Designing a minibinder against ribosomal protein mL53

The target is large ribosomal subunit protein mL53 from Chlamydomonadales: MLKHLKRVFVQFTPGDPKAASARELLQRVSSDKAKKSNPGCVVAFKVQEAAASNAERAYVDLTFTDNDTRRVVTAELSVDDVSRIIQQKAGEMEMKGVMKEVGHDPWRIENRLPPSSSA

The starting binder has 65 residues: SKLSKNQLIIFFLNFLDRPHPKPDEAEKRFEEAIKDFPEDERRLLYEFYYRYKEGGGLELELKLN

Here is the predicted structure of the unmutated complex.
Amino acid sequence: MLKHLKRVFVQFTPGDPKAASARELLQRVSSDKAKKSNPGCVVAFKVQEAAASNAERAYVDLTFTDNDTRRVVTAELSVDDVSRIIQQKAGEMEMKGVMKEVGHDPWRIENRLPPSSSA
Amino acid sequence: SKLSKNQLIIFFLNFLDRPHPKPDEAEKRFEEAIKDFPEDERRLLYEFYYRYKEGGGLELELKLN
């Protein structure tokens, strides 16, 4: 799901078995279902004829709406592994949003600085 | 029938994933694969193909809206 993503960039080498998860992810994020979930998310890709390194064989750059960015090298990952990474971050961001709606962020800026507690 | 640009991109990426044993056979296979597409779709697919071949790669943004 693209709800908490601002940009998805997928790079892979076509015909490479290690690129299968990146190809499948690109198909999922470019689907009509993904468009309905977040039509403002930019999806881009680069395919190249030969990889310069193992990391360039297949990877995904993710930019979340909080501007957190992550590169996930996907050559050894399934598409479900990549989806789990996206969903984990999305869940964290949804939890933060719920806390803000329910009660104001009580620590919005550290206007009040209690003494740090030791562990 | 008319496919979106995103659907044409996906078609092209799937074509690239197929084995192509010789460069001249790859172009012939590409022409055969797209021969029944409307002319405007074929023109776009040829643009993707030659950008990929001449540049050793292709980078695009997909329009989601």

The binder's first helix lies against target Pro14, Arg23, Gln27, Phe45 and Val47. Its third helix reaches target Glu49, and binder residues 56 to 62 pair, backbone to backbone, with the target stretch from Val43 to Glu49. All structures and binding effects here are inferred by computation, not observed. Each variant is built on and compared with the current lead, initially the starting binder.

What happens with Ile10Met/Leu60Met, in the binder's first helix and its strand? The pair is favored by the calculation and becomes the current lead. Met10 keeps the contact with target Gln27 and adds Leu26, while Met60 retains the backbone bond and packing with Phe45. Flexible methionines may fit these surfaces better, though neither can be credited alone.

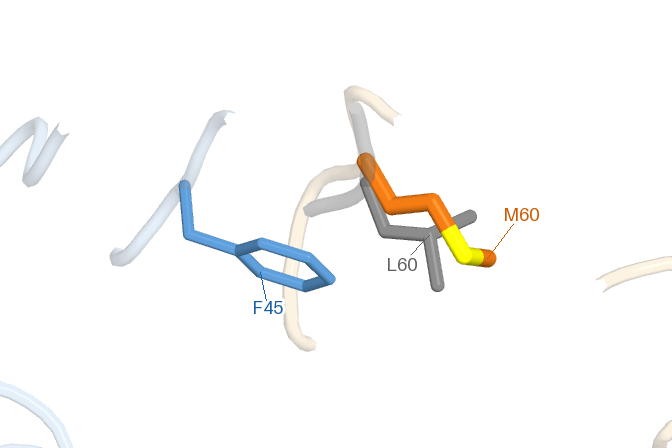
Leu60Met beside target Phe45, with the old side chain gray, the new one orange and target residues blue. Here and below, any dashes link polar atoms that lie close in one sampled model; the discussion ignores those that don't recur across predictions.

Does Leu58Met, on the same strand, make a difference? Predicted binding is about the same, so the lead stays. Like leucine, methionine rests against target Phe45 and makes a backbone bond to Val47, so either seems to serve. Binder Leu13 also picks up target Phe12.

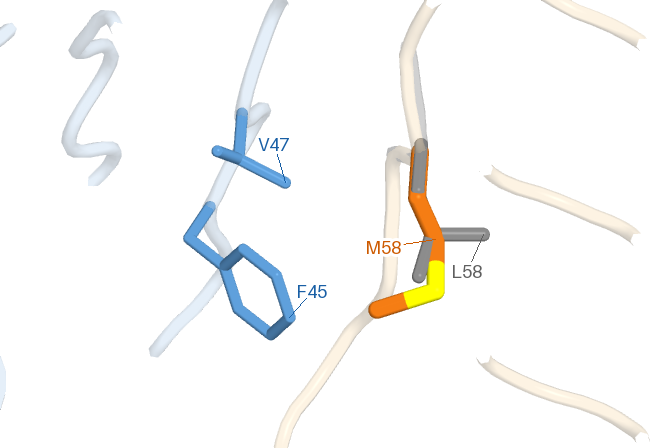
Leu58Met with target Phe45 and Val47.

How about Leu16Ile/Tyr52Leu/Leu58Ile? The calculation strongly disfavors it. Ile16, in the first helix, only grazes target Pro14. Leu52, in the third, touches Pro14 and Val47 but loses Glu49, while Ile58 keeps leucine's contacts. Binder Leu13 loses target Val47, and the hydrogen bonds from binder Asp17 to Gly15 and binder Gly56 to Glu49 disappear. This end of the interface seems to loosen, with no single replacement isolated as the cause.

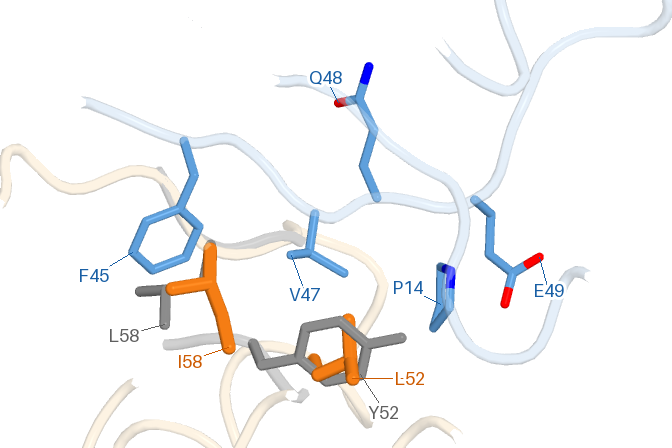
Tyr52Leu/Leu58Ile with target Pro14, Phe45, Val47, Gln48 and Glu49.

What comes of Asp17Trp/Leu58Val/Leu64Glu? The calculation is roughly neutral, and the lead stands. Trp17 spreads over target Phe12, Pro14, Ala20 and their neighbors, but gives up aspartate's salt bridge to Arg23 and hydrogen bond to Gly15. The shorter Val58 loses Phe45, binder Met10 loses Leu26, and Glu64 in the tail still touches Lys35. Gains and losses may cancel.

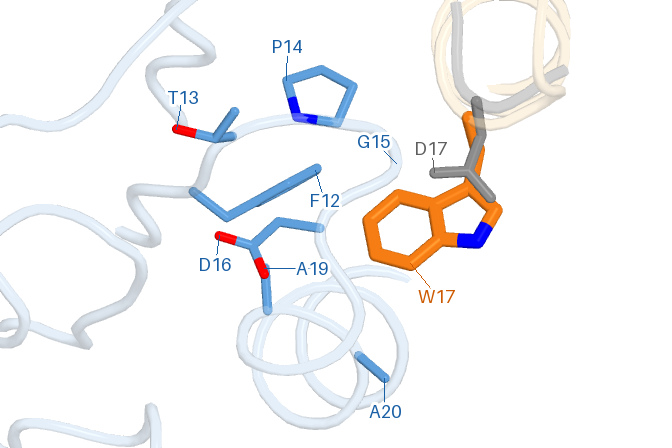
Asp17Trp with target Phe12, Pro14, Gly15, Asp16, Ala19 and Ala20.

And Met10Gln on its own? It is predicted to boost binding and becomes the current lead. Glutamine trades packing against target Leu26 and Gln27 for a hydrogen bond to Arg23, and binder Leu13 gains Phe12. An amide can accept a hydrogen bond from arginine, which plausibly explains the advantage here.

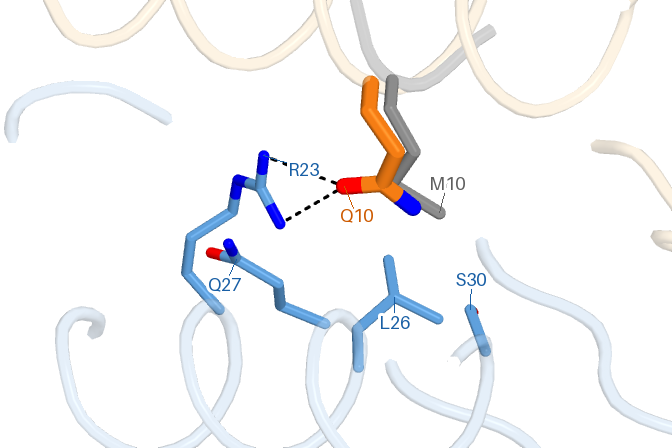
Met10Gln with target Arg23, Leu26, Gln27 and Ser30.

Staying on that helix, what does Asn14His/Asp17Ser do? It is predicted to diminish binding. Asn14 hydrogen-bonds to target Arg23 in the lead, whereas histidine only brushes it. Ser17 hydrogen-bonds to Arg23 but lacks the salt bridge and the bond to Gly15. Binder Leu16 loses Val47, while Tyr52 gains Pro14. A poorer hold on the arginine is a likely cost.

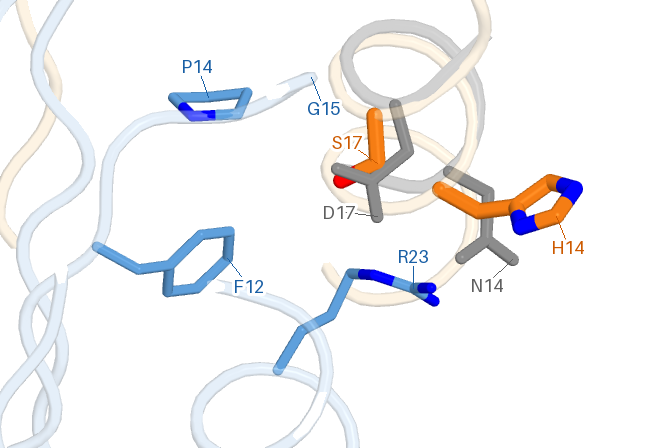
Asn14His/Asp17Ser with target Phe12, Pro14, Gly15 and Arg23.

How does Tyr52Asn/Gly56His/Gly57Tyr fare, where the third helix turns into the strand? It is heavily disfavored by the calculation, which finds no reliable placement for the binder. In the lead, Tyr52 covers target Val47, Gln48 and Glu49, Gly56 bonds to the Glu49 backbone, and Gly57 skims Val47 and Gln48. Removing the ring could hurt, as could crowding a turn built from flexible glycines.

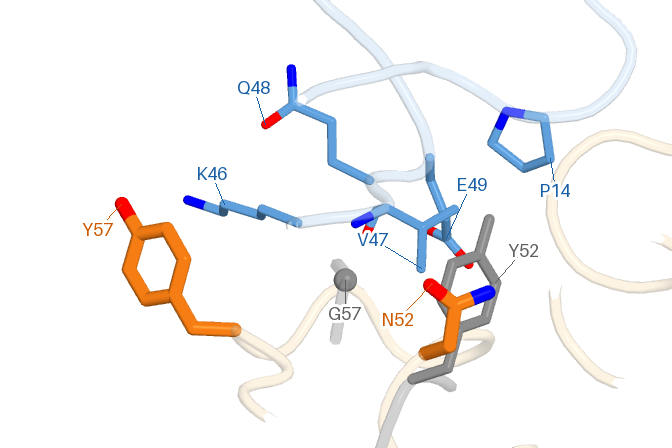
Tyr52Asn/Gly57Tyr laid onto the lead's pose, with target Pro14 and Lys46 to Glu49.

Farther along the strand, what about Glu59Asn/Glu61Leu/Leu62Lys? Predicted binding falls sharply, and the binder's position becomes uncertain. In the lead, Glu59 lies against target Phe9 and Lys46, Glu61 forms a salt bridge with Arg7, and Leu62 nestles against Val43 and Phe45. Removing acids near basic residues and putting a charge on a hydrophobic patch are both plausible causes.

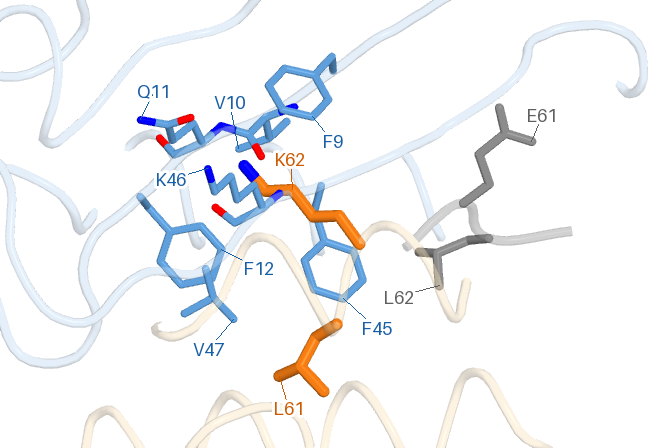
Glu61Leu/Leu62Lys laid onto the lead's pose, with target Phe9 to Phe12 and Phe45 to Val47.

Does Leu13Ile, a swap between isomers in the first helix, matter? The calculation disfavors it. Leucine touches target Phe12, Arg23, Phe45 and Val47, while isoleucine keeps only the phenylalanines. Branching closer to the backbone apparently leaves it unable to fill the same space.

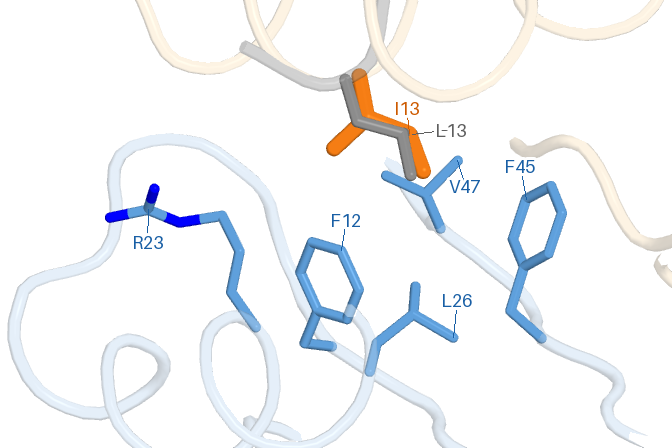
Leu13Ile with target Phe12, Arg23, Leu26, Phe45 and Val47.

What follows from Tyr52Asp/Glu61Pro? The pair is predicted to diminish binding greatly and yields no dependable model of the complex. Aspartate replaces the ring over target Val47 with a negative charge near Glu49. Proline cannot keep the salt bridge to Arg7 and tends to distort strands. Either could be responsible.

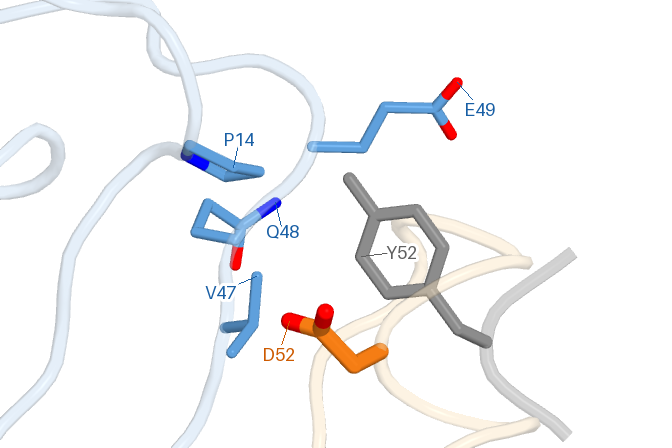
Tyr52Asp with target Pro14, Val47, Gln48 and Glu49.

Next, what of Asn6Ser, early in the first helix? The calculation shows no real preference, so the lead is kept. Asparagine has no consistent target partner here and serine merely skims Ser30, so little seems to be at stake.

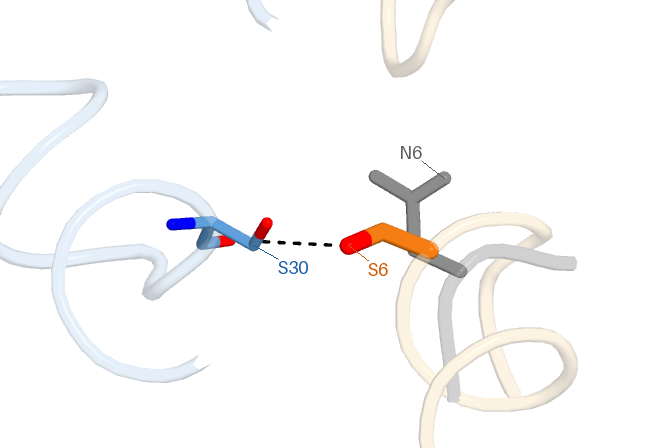
Asn6Ser beside target Ser30.

One turn along, what does Ile9Thr change? Predicted binding hardly moves, and Ile9 stays. Threonine still meets target Phe45, although binder Leu64 loses Val43. A smaller branched side chain appears sufficient.

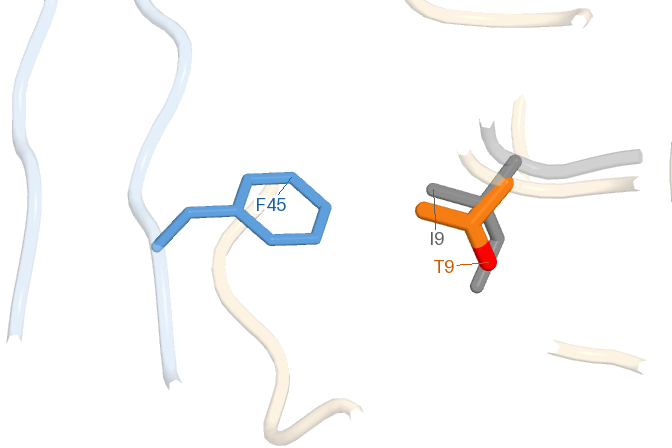
Ile9Thr beside target Phe45.

How does the binder respond to Asn14Asp/Leu62Met/Lys63Pro? This variant is favored by the calculation and takes over as the current lead. Asp14 turns the hydrogen bond with target Arg23 into a salt bridge. Met62 preserves leucine's contacts with Val43 and Phe45, and Pro63 makes a backbone hydrogen bond to Lys35, where lysine had no lasting partner. Binder Asn6 gains a bond to the Ser30 backbone, while Leu64 loses Lys35 and Val43. Charge pairing and a stiffer tail may both help, but their shares are unknown.

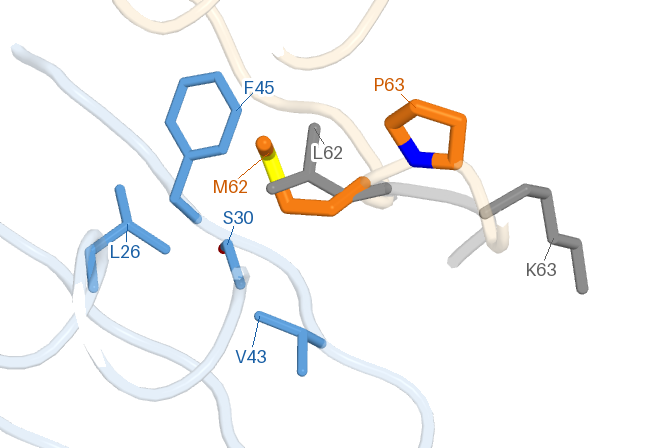
Leu62Met/Lys63Pro with target Leu26, Ser30, Val43 and Phe45.

On this background, what does Ile9Thr/Pro38Ser bring? The calculation rates it about level with the lead, which stays. Thr9 again touches target Phe45, and loop position 38 has no regular target contact either way. The bond to Lys35 passes from binder Pro63 to Leu64, Met62 gains Leu26 and Glu61 loses Ala44, apparently an even exchange.

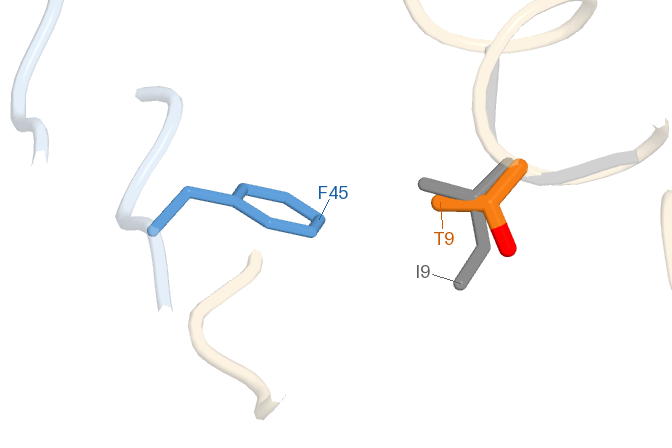
Ile9Thr against target Phe45.

What if the strand carries Gly57Ile/Glu59Trp? A large drop in binding is predicted. The binder settles differently, with Ile57 on target Phe9 and Trp59 on Ala44 instead of Phe9 and Lys46. The strand slips by two residues, so binder Leu58 now pairs with Phe45 and Met60 with Val43. Binder Gln10 loses Arg23, Leu13 loses Val47 and Gly56 loses Glu49. The bulky side chains seem to promote a register that suits the rest of the binder poorly.

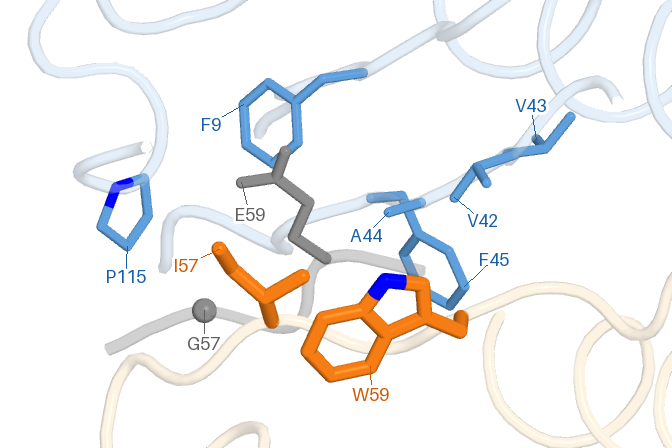
Gly57Ile/Glu59Trp with the old binder laid onto the new pose, near target Phe9 and Val42 to Phe45.

Where does Gln10Met/Arg18Leu/Phe30Leu land? It is neither favored nor disfavored to any clear degree, and the lead is retained. Met10 exchanges hydrogen bonding with target Arg23 for packing against Leu26 and Gln27. Binder positions 18, in a loop, and 30, in the second helix, make no sustained target contact. Glutamine's earlier advantage may matter less now that Asp14 engages Arg23, or the other replacements may compensate.

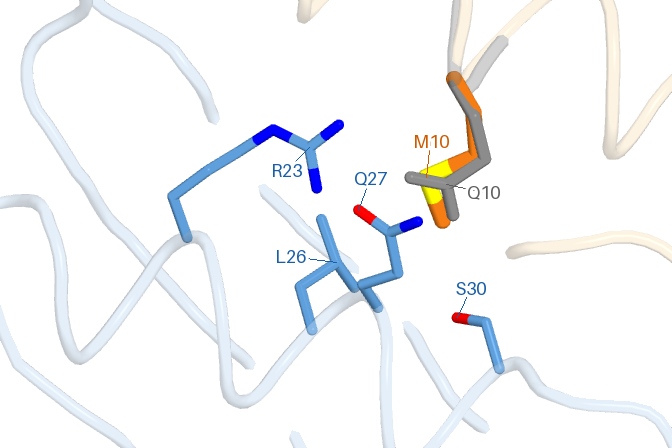
Gln10Met with target Arg23, Leu26, Gln27 and Ser30.

What is the effect of Tyr52His/Leu58Val? It is strongly disfavored by the calculation, leaving the binder without a trustworthy placement. In the lead, Tyr52 spans target Val47 to Glu49 and Leu58 leans on Phe45. Val58 appeared earlier in a neutral variant, so suspicion falls on the smaller, more polar His52, though this pair does not isolate it.

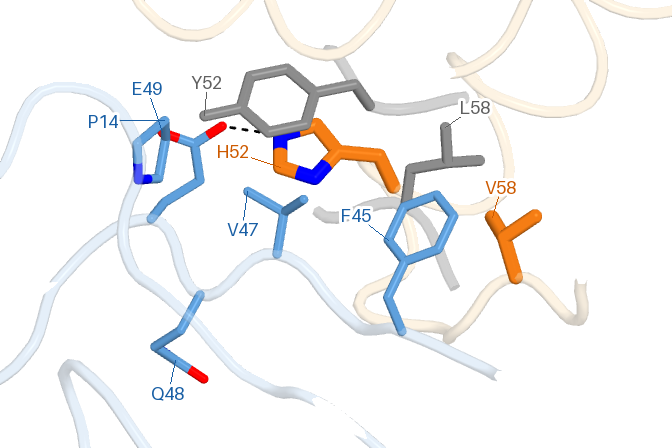
Tyr52His/Leu58Val with target Pro14, Phe45, Val47, Gln48 and Glu49.

The best design overall carries Ile10Gln/Asn14Asp/Leu60Met/Leu62Met/Lys63Pro. It has a confidently modelled interface and is predicted to bind far better than the start.

Its sequence is: SKLSKNQLIQFFLDFLDRPHPKPDEAEKRFEEAIKDFPEDERRLLYEFYYRYKEGGGLEMEMPLN

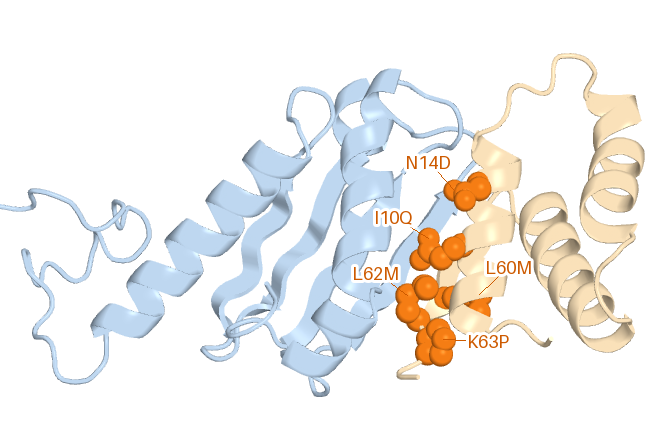
The final complex, with the target pale blue, the binder pale orange and side chains that differ from the start as orange spheres.

What, then, does this target want? The predictions favor hydrophobic cover for target Phe12, Val43, Phe45 and Val47, supplied by binder Leu13, leucine or methionine at 58, and methionines at 60 and 62. Around target Arg23 they favor hydrogen-bond acceptors and acids: binder Gln10, Asp14 and Asp17, although methionine at 10 and tryptophan at 17 each appear in a neutral variant. Binder positions 6 and 9 tolerate smaller polar residues.

The predictions also favor keeping the strand in register, with glycines at binder positions 56 and 57, Glu59 near target Lys46, Glu61 paired with target Arg7, and Tyr52 over target Val47 to Glu49. Every variant replacing that tyrosine fares far worse, though always with other replacements. The clearest single thing to avoid is isoleucine at 13. On the evidence of combined replacements, the calculation also argues against bulk at 56 and 57, loss of the strand's acids, proline at 61 and lysine at 62.